A minibinder on the helical face of a methyltransferase

The binder covers a mostly helical surface of a class I SAM-dependent methyltransferase from Bacillales, where exposed hydrophobic side chains lie among lysines, arginines and a glutamate. The structures and changes in binding described here all come from computation, with nothing measured.

Target sequence: MGIRSKVKDFIDIQYKLPKGLIGAYIGEKMVAQHKPETLWTIELLDIQPGEKVLELGCGSGYAMKLILEINKEIEVVGVDLSPVMIRSAAIRNKKTVQKEKAKLRLGNVKSLDFKDKQYEKLYSIHTLYFWEDLSATVKEIFRVLKPGGACVLTFSNGKDNEEWDEINRMIEHQLMPLMKETEFAGTELLKGPNSRGFHTAAVTGKKKL

Starting binder, 78 residues: MKEKLEKFFDKYQISEEARKAIYAFFDAIKEDIEEYGLDDLLTALEIAIAAVLAEKGSPLSEEQWTKDLDDLIEELKS

In silico complex, binder last:
Amino acid sequence: MGIRSKVKDFIDIQYKLPKGLIGAYIGEKMVAQHKPETLWTIELLDIQPGEKVLELGCGSGYAMKLILEINKEIEVVGVDLSPVMIRSAAIRNKKTVQKEKAKLRLGNVKSLDFKDKQYEKLYSIHTLYFWEDLSATVKEIFRVLKPGGACVLTFSNGKDNEEWDEINRMIEHQLMPLMKETEFAGTELLKGPNSRGFHTAAVTGKKKL
Amino acid sequence: MKEKLEKFFDKYQISEEARKAIYAFFDAIKEDIEEYGLDDLLTALEIAIAAVLAEKGSPLSEEQWTKDLDDLIEELKS
């Protein structure tokens, strides 16, 4: 009985049992693979004590857990469209949720249910590929950031010897121009660590004082 | 571990099919994610059980099963 047979057994169970369990499995698999670029994203954010941080597309809450382990005096709010992911993130971060240092919100990144100028820092990791309305999302990121706030949008754009030209074109010809048009200052594209053969990168931007 | 899990499953009337799925989930995570230690595996297990309870419903309130599940996971760490 090989790996192929165990995967088939899990798929067969899916058709008979809760969809939430399949989502939980996918969430655990995705999160565990991303530690190098997650640590790098946290480094780029340059978090200061007392800051309020927003994660777009928090998934199962791995990055939230890691940032709160490193930074003891902050608040992190995570947003995800998936109720299964929000529950998973709340469980993974239950101690910090109980202390009100982690907060989870069900929501869509293109229309965030937050007031203007709430967050010093904002980040996303491996989510921008799925943003339905890039312009709306960039405007929402800018809106919810405080003056002087910063964002880091981390993604993969290749693996081993392969570059993903479609991703690179979207970053360079859509995302970064939209950020400049929305008046982010200091917009940069940075090359990140290799992560299990994946090329990682981030776009950063600041909201002027 | 299994004896404590089965007591919890009995209390919350989790079907034999759902129990099998939870165990298969746990085994798959353990095999697929080698860097997971005991705490990570127990977190994944808690997530799986919570997903089943939330979707299928429970004879007790969400407040109650959340507390009981937390207690179970802490007990499994000891």
């Amino acid at each position: 009985m090989g790996i192929r047979s165990k995967v088939k057994d899990f798929i067969d169970i899916q058709y008979k049992l809760p969809k939430g369990l399949i989502g939980a499995y996918i969430g655990e698999k995705m999160v565990a693979q991303h530690k190098p670029e997650t640590l790098w994203t946290i480094e780029l954010l340059d978090i200061q004590p007392g800051e309020k941080v927003l994660e777009l597309g928090c998934g199962s809450g791995y990055a939230m857990k890691l940032i709160l382990e490193i930074n003891k005096e902050i608040e992190v709010v995570g947003v995800d469209l998936s109720p299964v992911m929000i529950r998973s993130a709340a469980i993974r971060n239950k101690k910090t949720v109980q202390k009100e240092k982690a907060k989870l919100r069900l929501g869509n990144v293109k229309s965030l249910d937050f007031k203007d100028k709430q967050y010093e820092k904002l980040y996303s990791i491996h989510t921008l590929y799925f943003w339905e309305d890039l312009s709306a999302t960039v405007k929402e990121i800018f809106r919810v950031l405080k003056p002087g706030g910063a964002c880091v949008l981390t993604f993969s754009n290749g693996k081993d010897n392969e570059e993903w030209d479609e991703i690179n074109r979207m970053i360079e010809h859509q995302l970064m121009p939209l950020m400049k048009e929305t008046e982010f200052a200091g917009t940069e594209l940075l090359k990140g660590p290799n992560s299990r053969g994946f090329h990682t990168a981030a776009v950063t931007g600041k909201k002027k004082l | 571990m299994k004896e404590k899990l089965e007591k919890f499953f009995d209390k919350y009337q989790i079907s034999e099919e759902a129990r099998k799925a939870i165990y298969a989930f746990f085994d798959a995570i353990k095999e697929d994610i080698e860097e997971y230690g005991l705490d990570d595996l127990l977190t994944a297990l808690e997530i799986a059980i919570a997903a089943v309870l939330a979707e299928k419903g429970s004879p007790l309130s969400e407040e109650q099963w959340t507390k009981d599940l937390d207690d179970l996971i802490e007990e499994l760490k000891s």

The starting binder meets this surface mainly through its second and third helices. Each round makes one or more substitutions in the baseline, the best design so far, and is compared with it.

Round 1 makes E31I/V52F/K56R. Binder E31 forms a salt bridge with target K6, while V52 grazes target P18 and K56 rests against it. The design ranks worse. I31 packs on target I3 and K6, F52 reaches target P18 and L21, and R56 finds no steady partner. The added packing may not repay the lost charge pair, though any of the substitutions could be responsible.

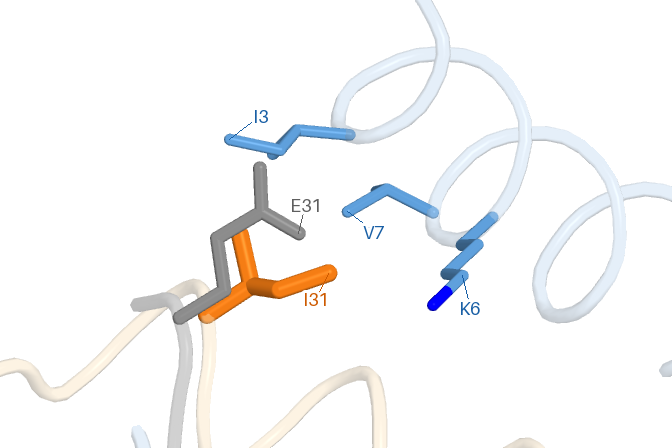
E31I beside target I3, K6 and V7, with the old side chain gray, the new one orange and target residues blue. Dashes in these pictures mark polar contacts in a single prediction; the text follows the consensus of the predictions, so the two can differ.

Round 2 tries I29M in helix 2, where the isoleucine lies against target Y25 and E28. Predicted binding is about the same. Methionine covers the same residues, suggesting that either hydrophobic shape serves, although binder D32 loses its hydrogen bond to target Y25.

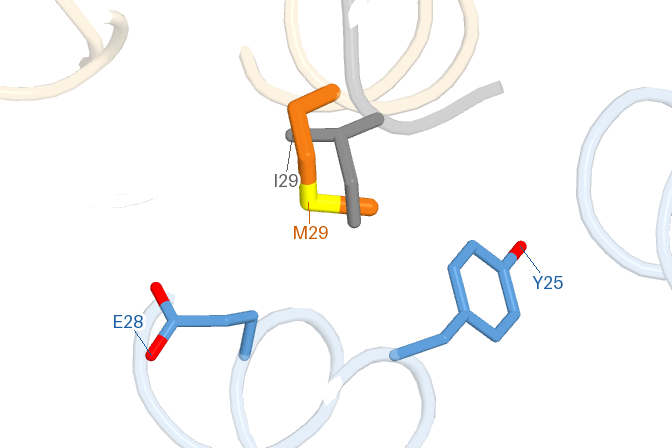
I29M with target Y25 and E28.

Round 3 combines D40F/A54G in helix 3. Binder D40 pairs with target K65, and A54 touches target R87. The ranking hardly moves. F40 packs on target Y25 and A32 and G54 has no steady contact, but the binder adopts a different pose, so this says little about either position in the original arrangement.

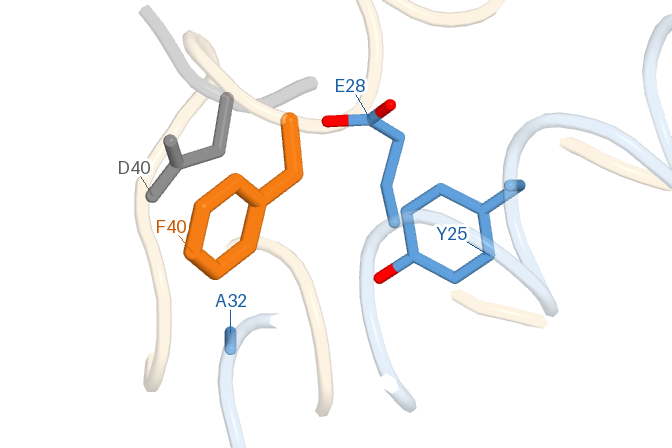
D40F with target Y25, E28 and A32, the old binder laid onto the new pose.

Round 4 makes E46W. This helix 3 glutamate lies on target I91 and forms a salt bridge with target K94. The modelled interaction gets far weaker. The binder cannot be placed with confidence, so there are no new contacts to interpret. Losing the charge and adding a bulky ring are both plausible causes.

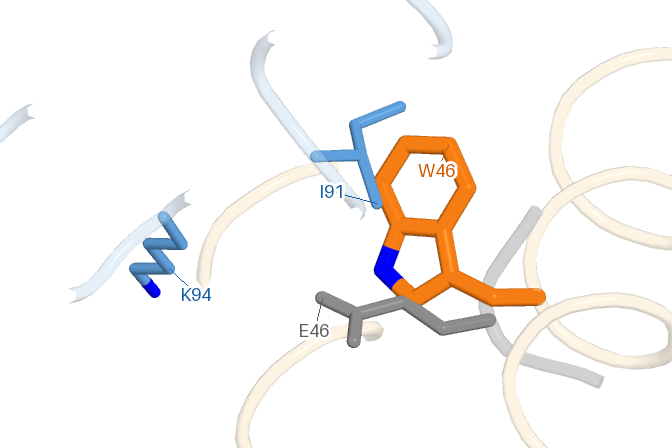
E46W with target I91 and K94.

Round 5 pairs I33V/A54E, at binder positions touching target A32 and R87 respectively. The design ranks level with the baseline. V33 only brushes the target, while E54 adds a salt bridge to target R87. A loss and a gain may cancel, or both may matter little.

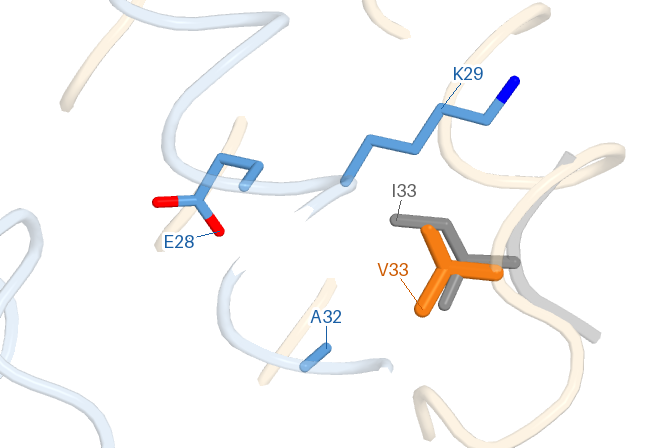
I33V with target E28, K29 and A32.

Round 6 tries A44S in helix 3, where the alanine sits against target E28. The substitution is predicted to boost binding and is carried forward. Serine donates a hydrogen bond to that glutamate, probably giving the carboxylate a polar partner with little added bulk.

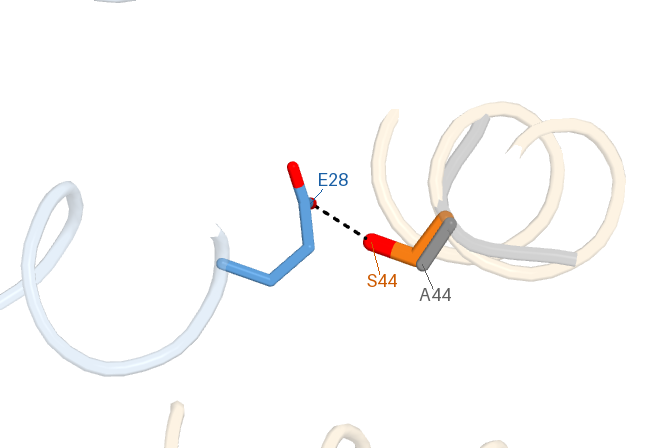
A44S with target E28.

Round 7 makes A51T, further along helix 3, where alanine makes only glancing contact with target G20 and L21. The modelled interaction gets stronger, and T51 joins the baseline. Threonine packs against both residues, likely filling space left open beside the glycine. Helix 2 also gains contacts with target R4, V7 and F10, which may contribute.

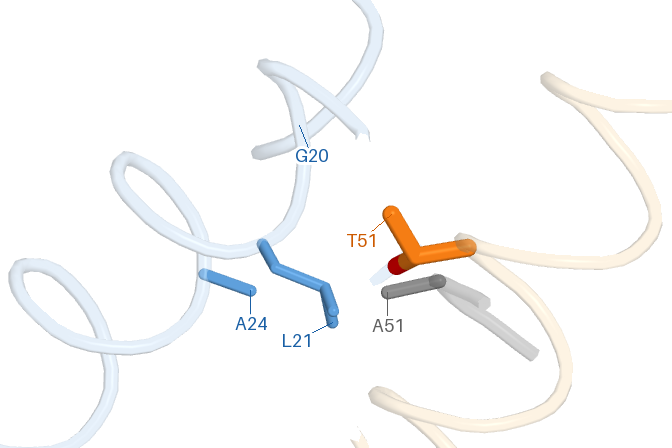
A51T with target G20, L21 and A24.

Round 8 combines Y12Q/I33M. Binder Y12, in helix 1, has no steady target contact, and I33 now lies against target E28, K29 and A32. This design ranks better, and both substitutions are kept. Q12 also stays off the target, M33 packs only on target K29, and helix 2 loses contacts with target R4, K6 and V7. The contacts do not explain the gain.

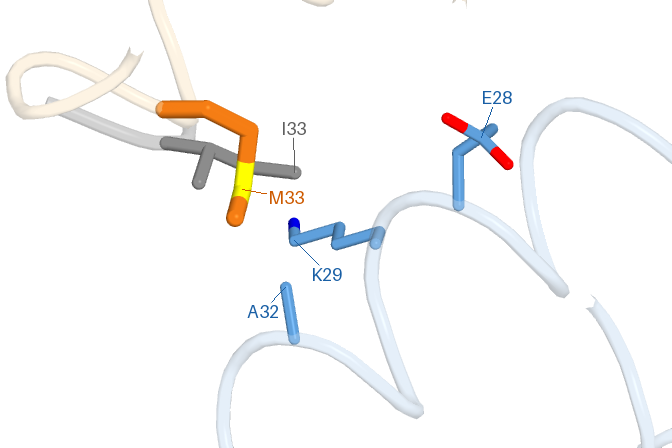
I33M with target E28, K29 and A32.

Round 9 makes M33E/Y36F/E55D. Binder M33 touches target K29 and Y36 touches target A32, while E55 rests on target P18 and hydrogen bonds to the backbone of target K19 and G20. Predicted binding holds steady, and the baseline stays. E33 skims the surface and F36 moves onto target V31. D55 keeps the bond to target K19, so a shorter acid seems able to do part of the same job.

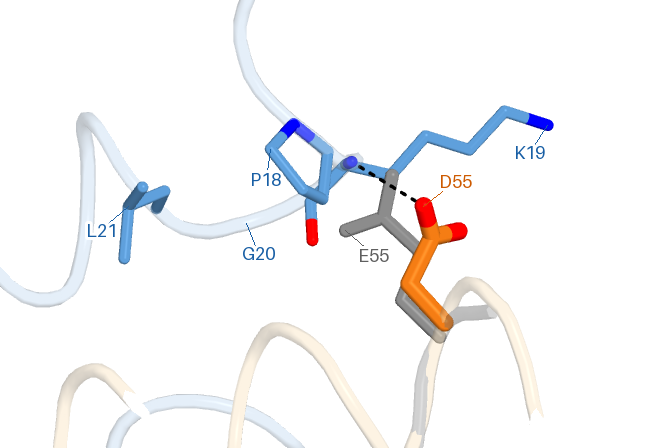
E55D with target P18, K19, G20 and L21.

Round 10 tries E46Y, replacing the binder glutamate that meets target I91 and K94. The design ranks far worse. Tyrosine hydrogen bonds to target R87 and packs on target R87, S88 and I91, but the salt bridge is gone and binder I47 loses its contact with target I91. The ring appears to displace a useful neighbor without replacing the charge.

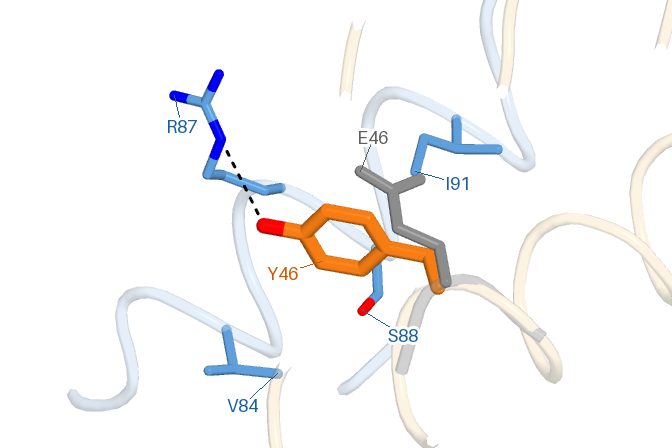
E46Y with target V84, R87, S88 and I91, the old binder laid onto the new pose.

Round 11 combines A28I/D40A/E46Q. Binder A28 touches target Y25, while D40 and E46 pair with target K65 and K94 respectively. Together the substitutions are predicted to diminish binding sharply. I28 and Q46 preserve the packing, but both salt bridges disappear, as do hydrogen bonds to target Y25 and K19. Glutamine is nearly the size of glutamate, which points to charge as important at position 46, although this round does not isolate it.

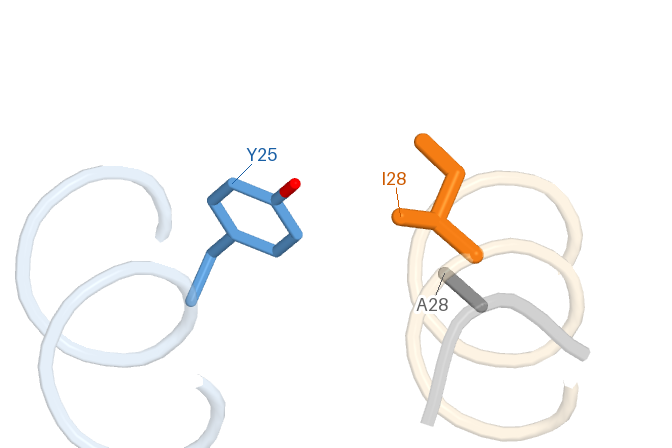
A28I with target Y25.

Round 12 makes A50K in helix 3, where the alanine lightly touches target R87 and I91. The modelled interaction becomes much weaker. Lysine packs on target I91 but brings its positive charge close to target K94, and binder A54 loses contact with target R87. Repulsion from this basic patch is the likely cost.

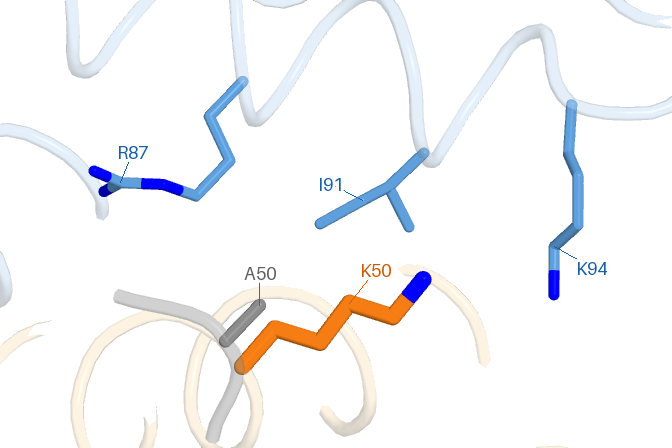
A50K with target R87, I91 and K94.

Round 13 tries M33F, replacing the methionine that lies on target K29. The ranking is essentially unchanged. Phenylalanine makes no steady target contact, while binder F25 and Y36 pick up packing on target E28 and V31 respectively. Position 33 thus seems tolerant, with no single contact essential.

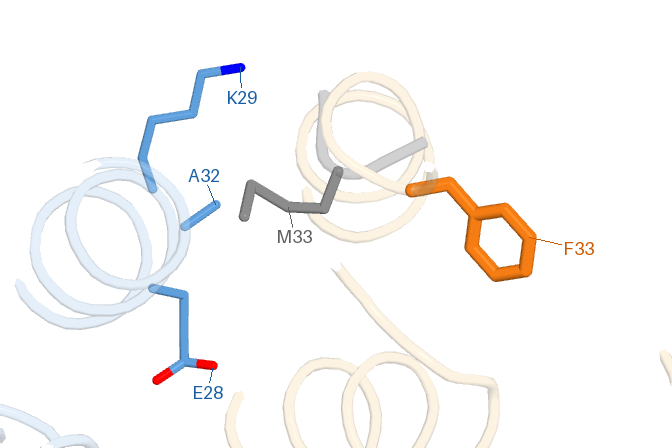
M33F with target E28, K29 and A32.

Round 14 makes E46W on the current baseline, where the glutamate still meets target I91 and K94. It ranks far worse. This time there is a pose to inspect, with tryptophan against target V84, R87 and I91. The bridge to target K94 is lost, and binder I47 comes off target I91, as it does with tyrosine. New polar contacts elsewhere apparently cannot compensate.

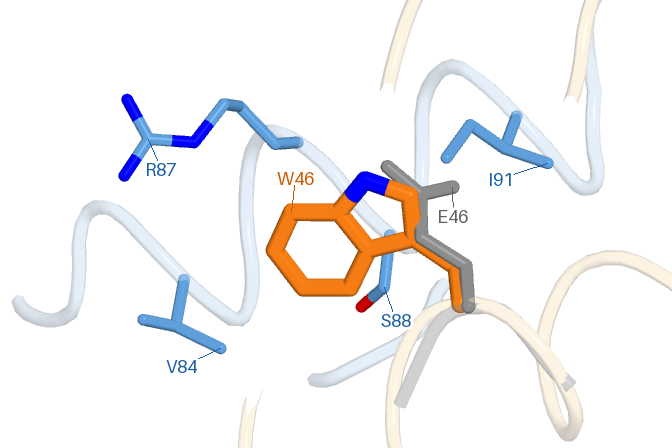
E46W with target V84, R87, S88 and I91, the old binder laid onto the new pose.

Round 15 combines A21Q/S44T/E62Y. Binder A21 touches target L17, S44 hydrogen bonds to target E28, and E62 in helix 4 pairs with target R87. The set is predicted to diminish binding. Q21 lies on target L21 and T44 keeps the hydrogen bond, but Y62 has no steady partner. Binder E55 and K56 also lose contacts around target P18 and K19. These losses and the missing salt bridge could each contribute.

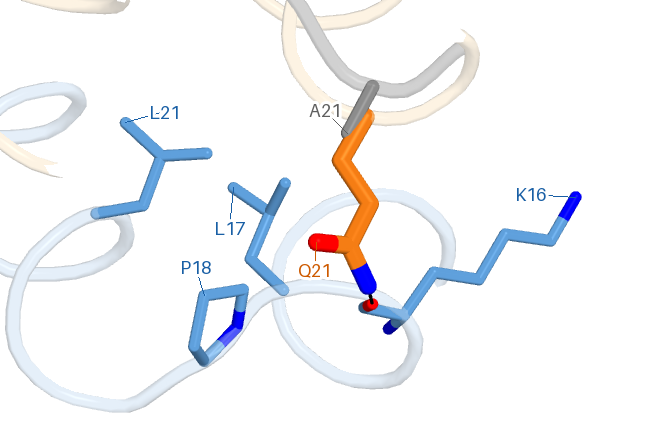
A21Q with target K16, L17, P18 and L21.

Round 16 makes A48R/A54N/E55G. Binder A48 grazes target L21, A54 touches target R87, and E55 engages target P18 and the backbone of K19 and G20. The modelled interaction weakens greatly. R48 packs on target L21 and N54 hydrogen bonds to target R87, but G55 holds nothing. The pose shifts, taking binder T51 off target G20. Losing the backbone anchor may be responsible, as may the bulky, positive arginine.

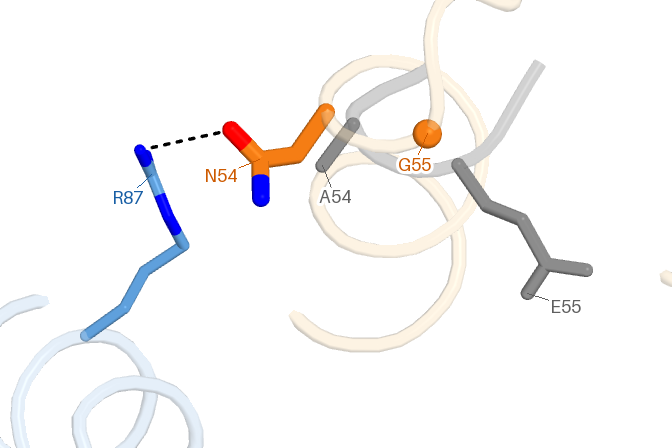
E55G and A54N with target R87, the old binder laid onto the new pose.

Round 17 combines D32E/Y36E/D40E. Binder D32 hydrogen bonds to target Y25 and pairs with target K29, Y36 rests on target A32, and D40 pairs with target K65. The design ranks better and becomes the baseline. E32 packs on target K29 and forms a salt bridge with target R196, E36 pairs with target K35, and E40 bridges target K65 and R92. Longer reach and added negative charge probably suit this basic rim, but the credit belongs to the set.

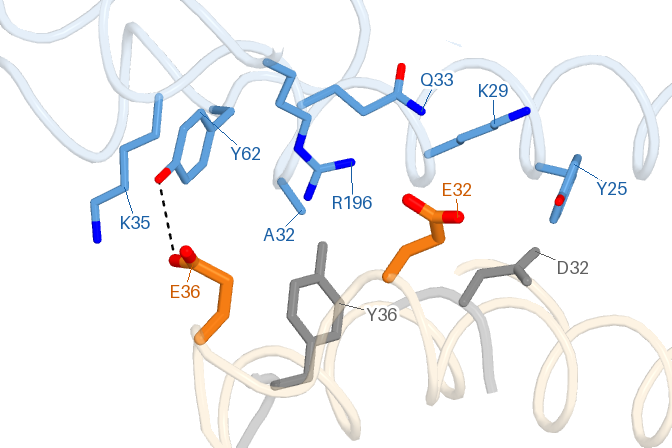
D32E and Y36E with target Y25, K29, A32, Q33, K35, Y62 and R196.

Round 18 tries A28S, where the binder alanine sits against target Y25. Predicted binding stays much the same, so the substitution is not kept. Serine adds a hydrogen bond to the tyrosine, while binder M33 loses contact with target E28. The new bond may do little more than replace one to water.

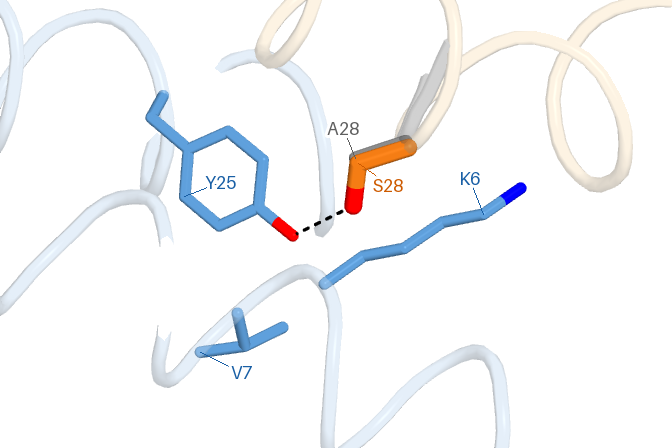
A28S with target K6, V7 and Y25, the old binder laid onto the new pose.

The best design is the one from round 17, carrying Y12Q/D32E/I33M/Y36E/D40E/A44S/A51T. It ranks far better than the start, and its interface is predicted with confidence.

Final sequence: MKEKLEKFFDKQQISEEARKAIYAFFDAIKEEMEEEGLDELLTSLEIAIATVLAEKGSPLSEEQWTKDLDDLIEELKS

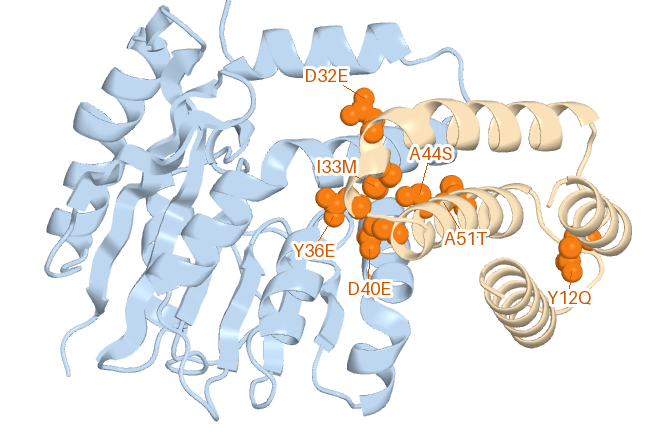
The whole final complex, with the target pale blue, the binder pale orange and side chains that differ from the start as orange spheres.

The predictions favor a binder with a hydrophobic center surrounded by acids. Binder F25 and I29 cover the target helix around Y25, and I47 covers target S88 and I91. Small hydroxyl side chains suit two positions in helix 3, with S44 bonding to target E28 and T51 fitting against target G20 and L21. The clearest preference is for glutamate at binder position 46, facing target K94. Glutamates at 32, 36 and 40 are favored as a group, and the best design also keeps binder E62 on target R87, D70 on target K94 and E55 on the backbone of target G20. Position 33 accepts varied side chains. The predictions argue against aromatic rings at 46, a positive charge at 50, and combinations that strip the acids from 46, 55 or 62.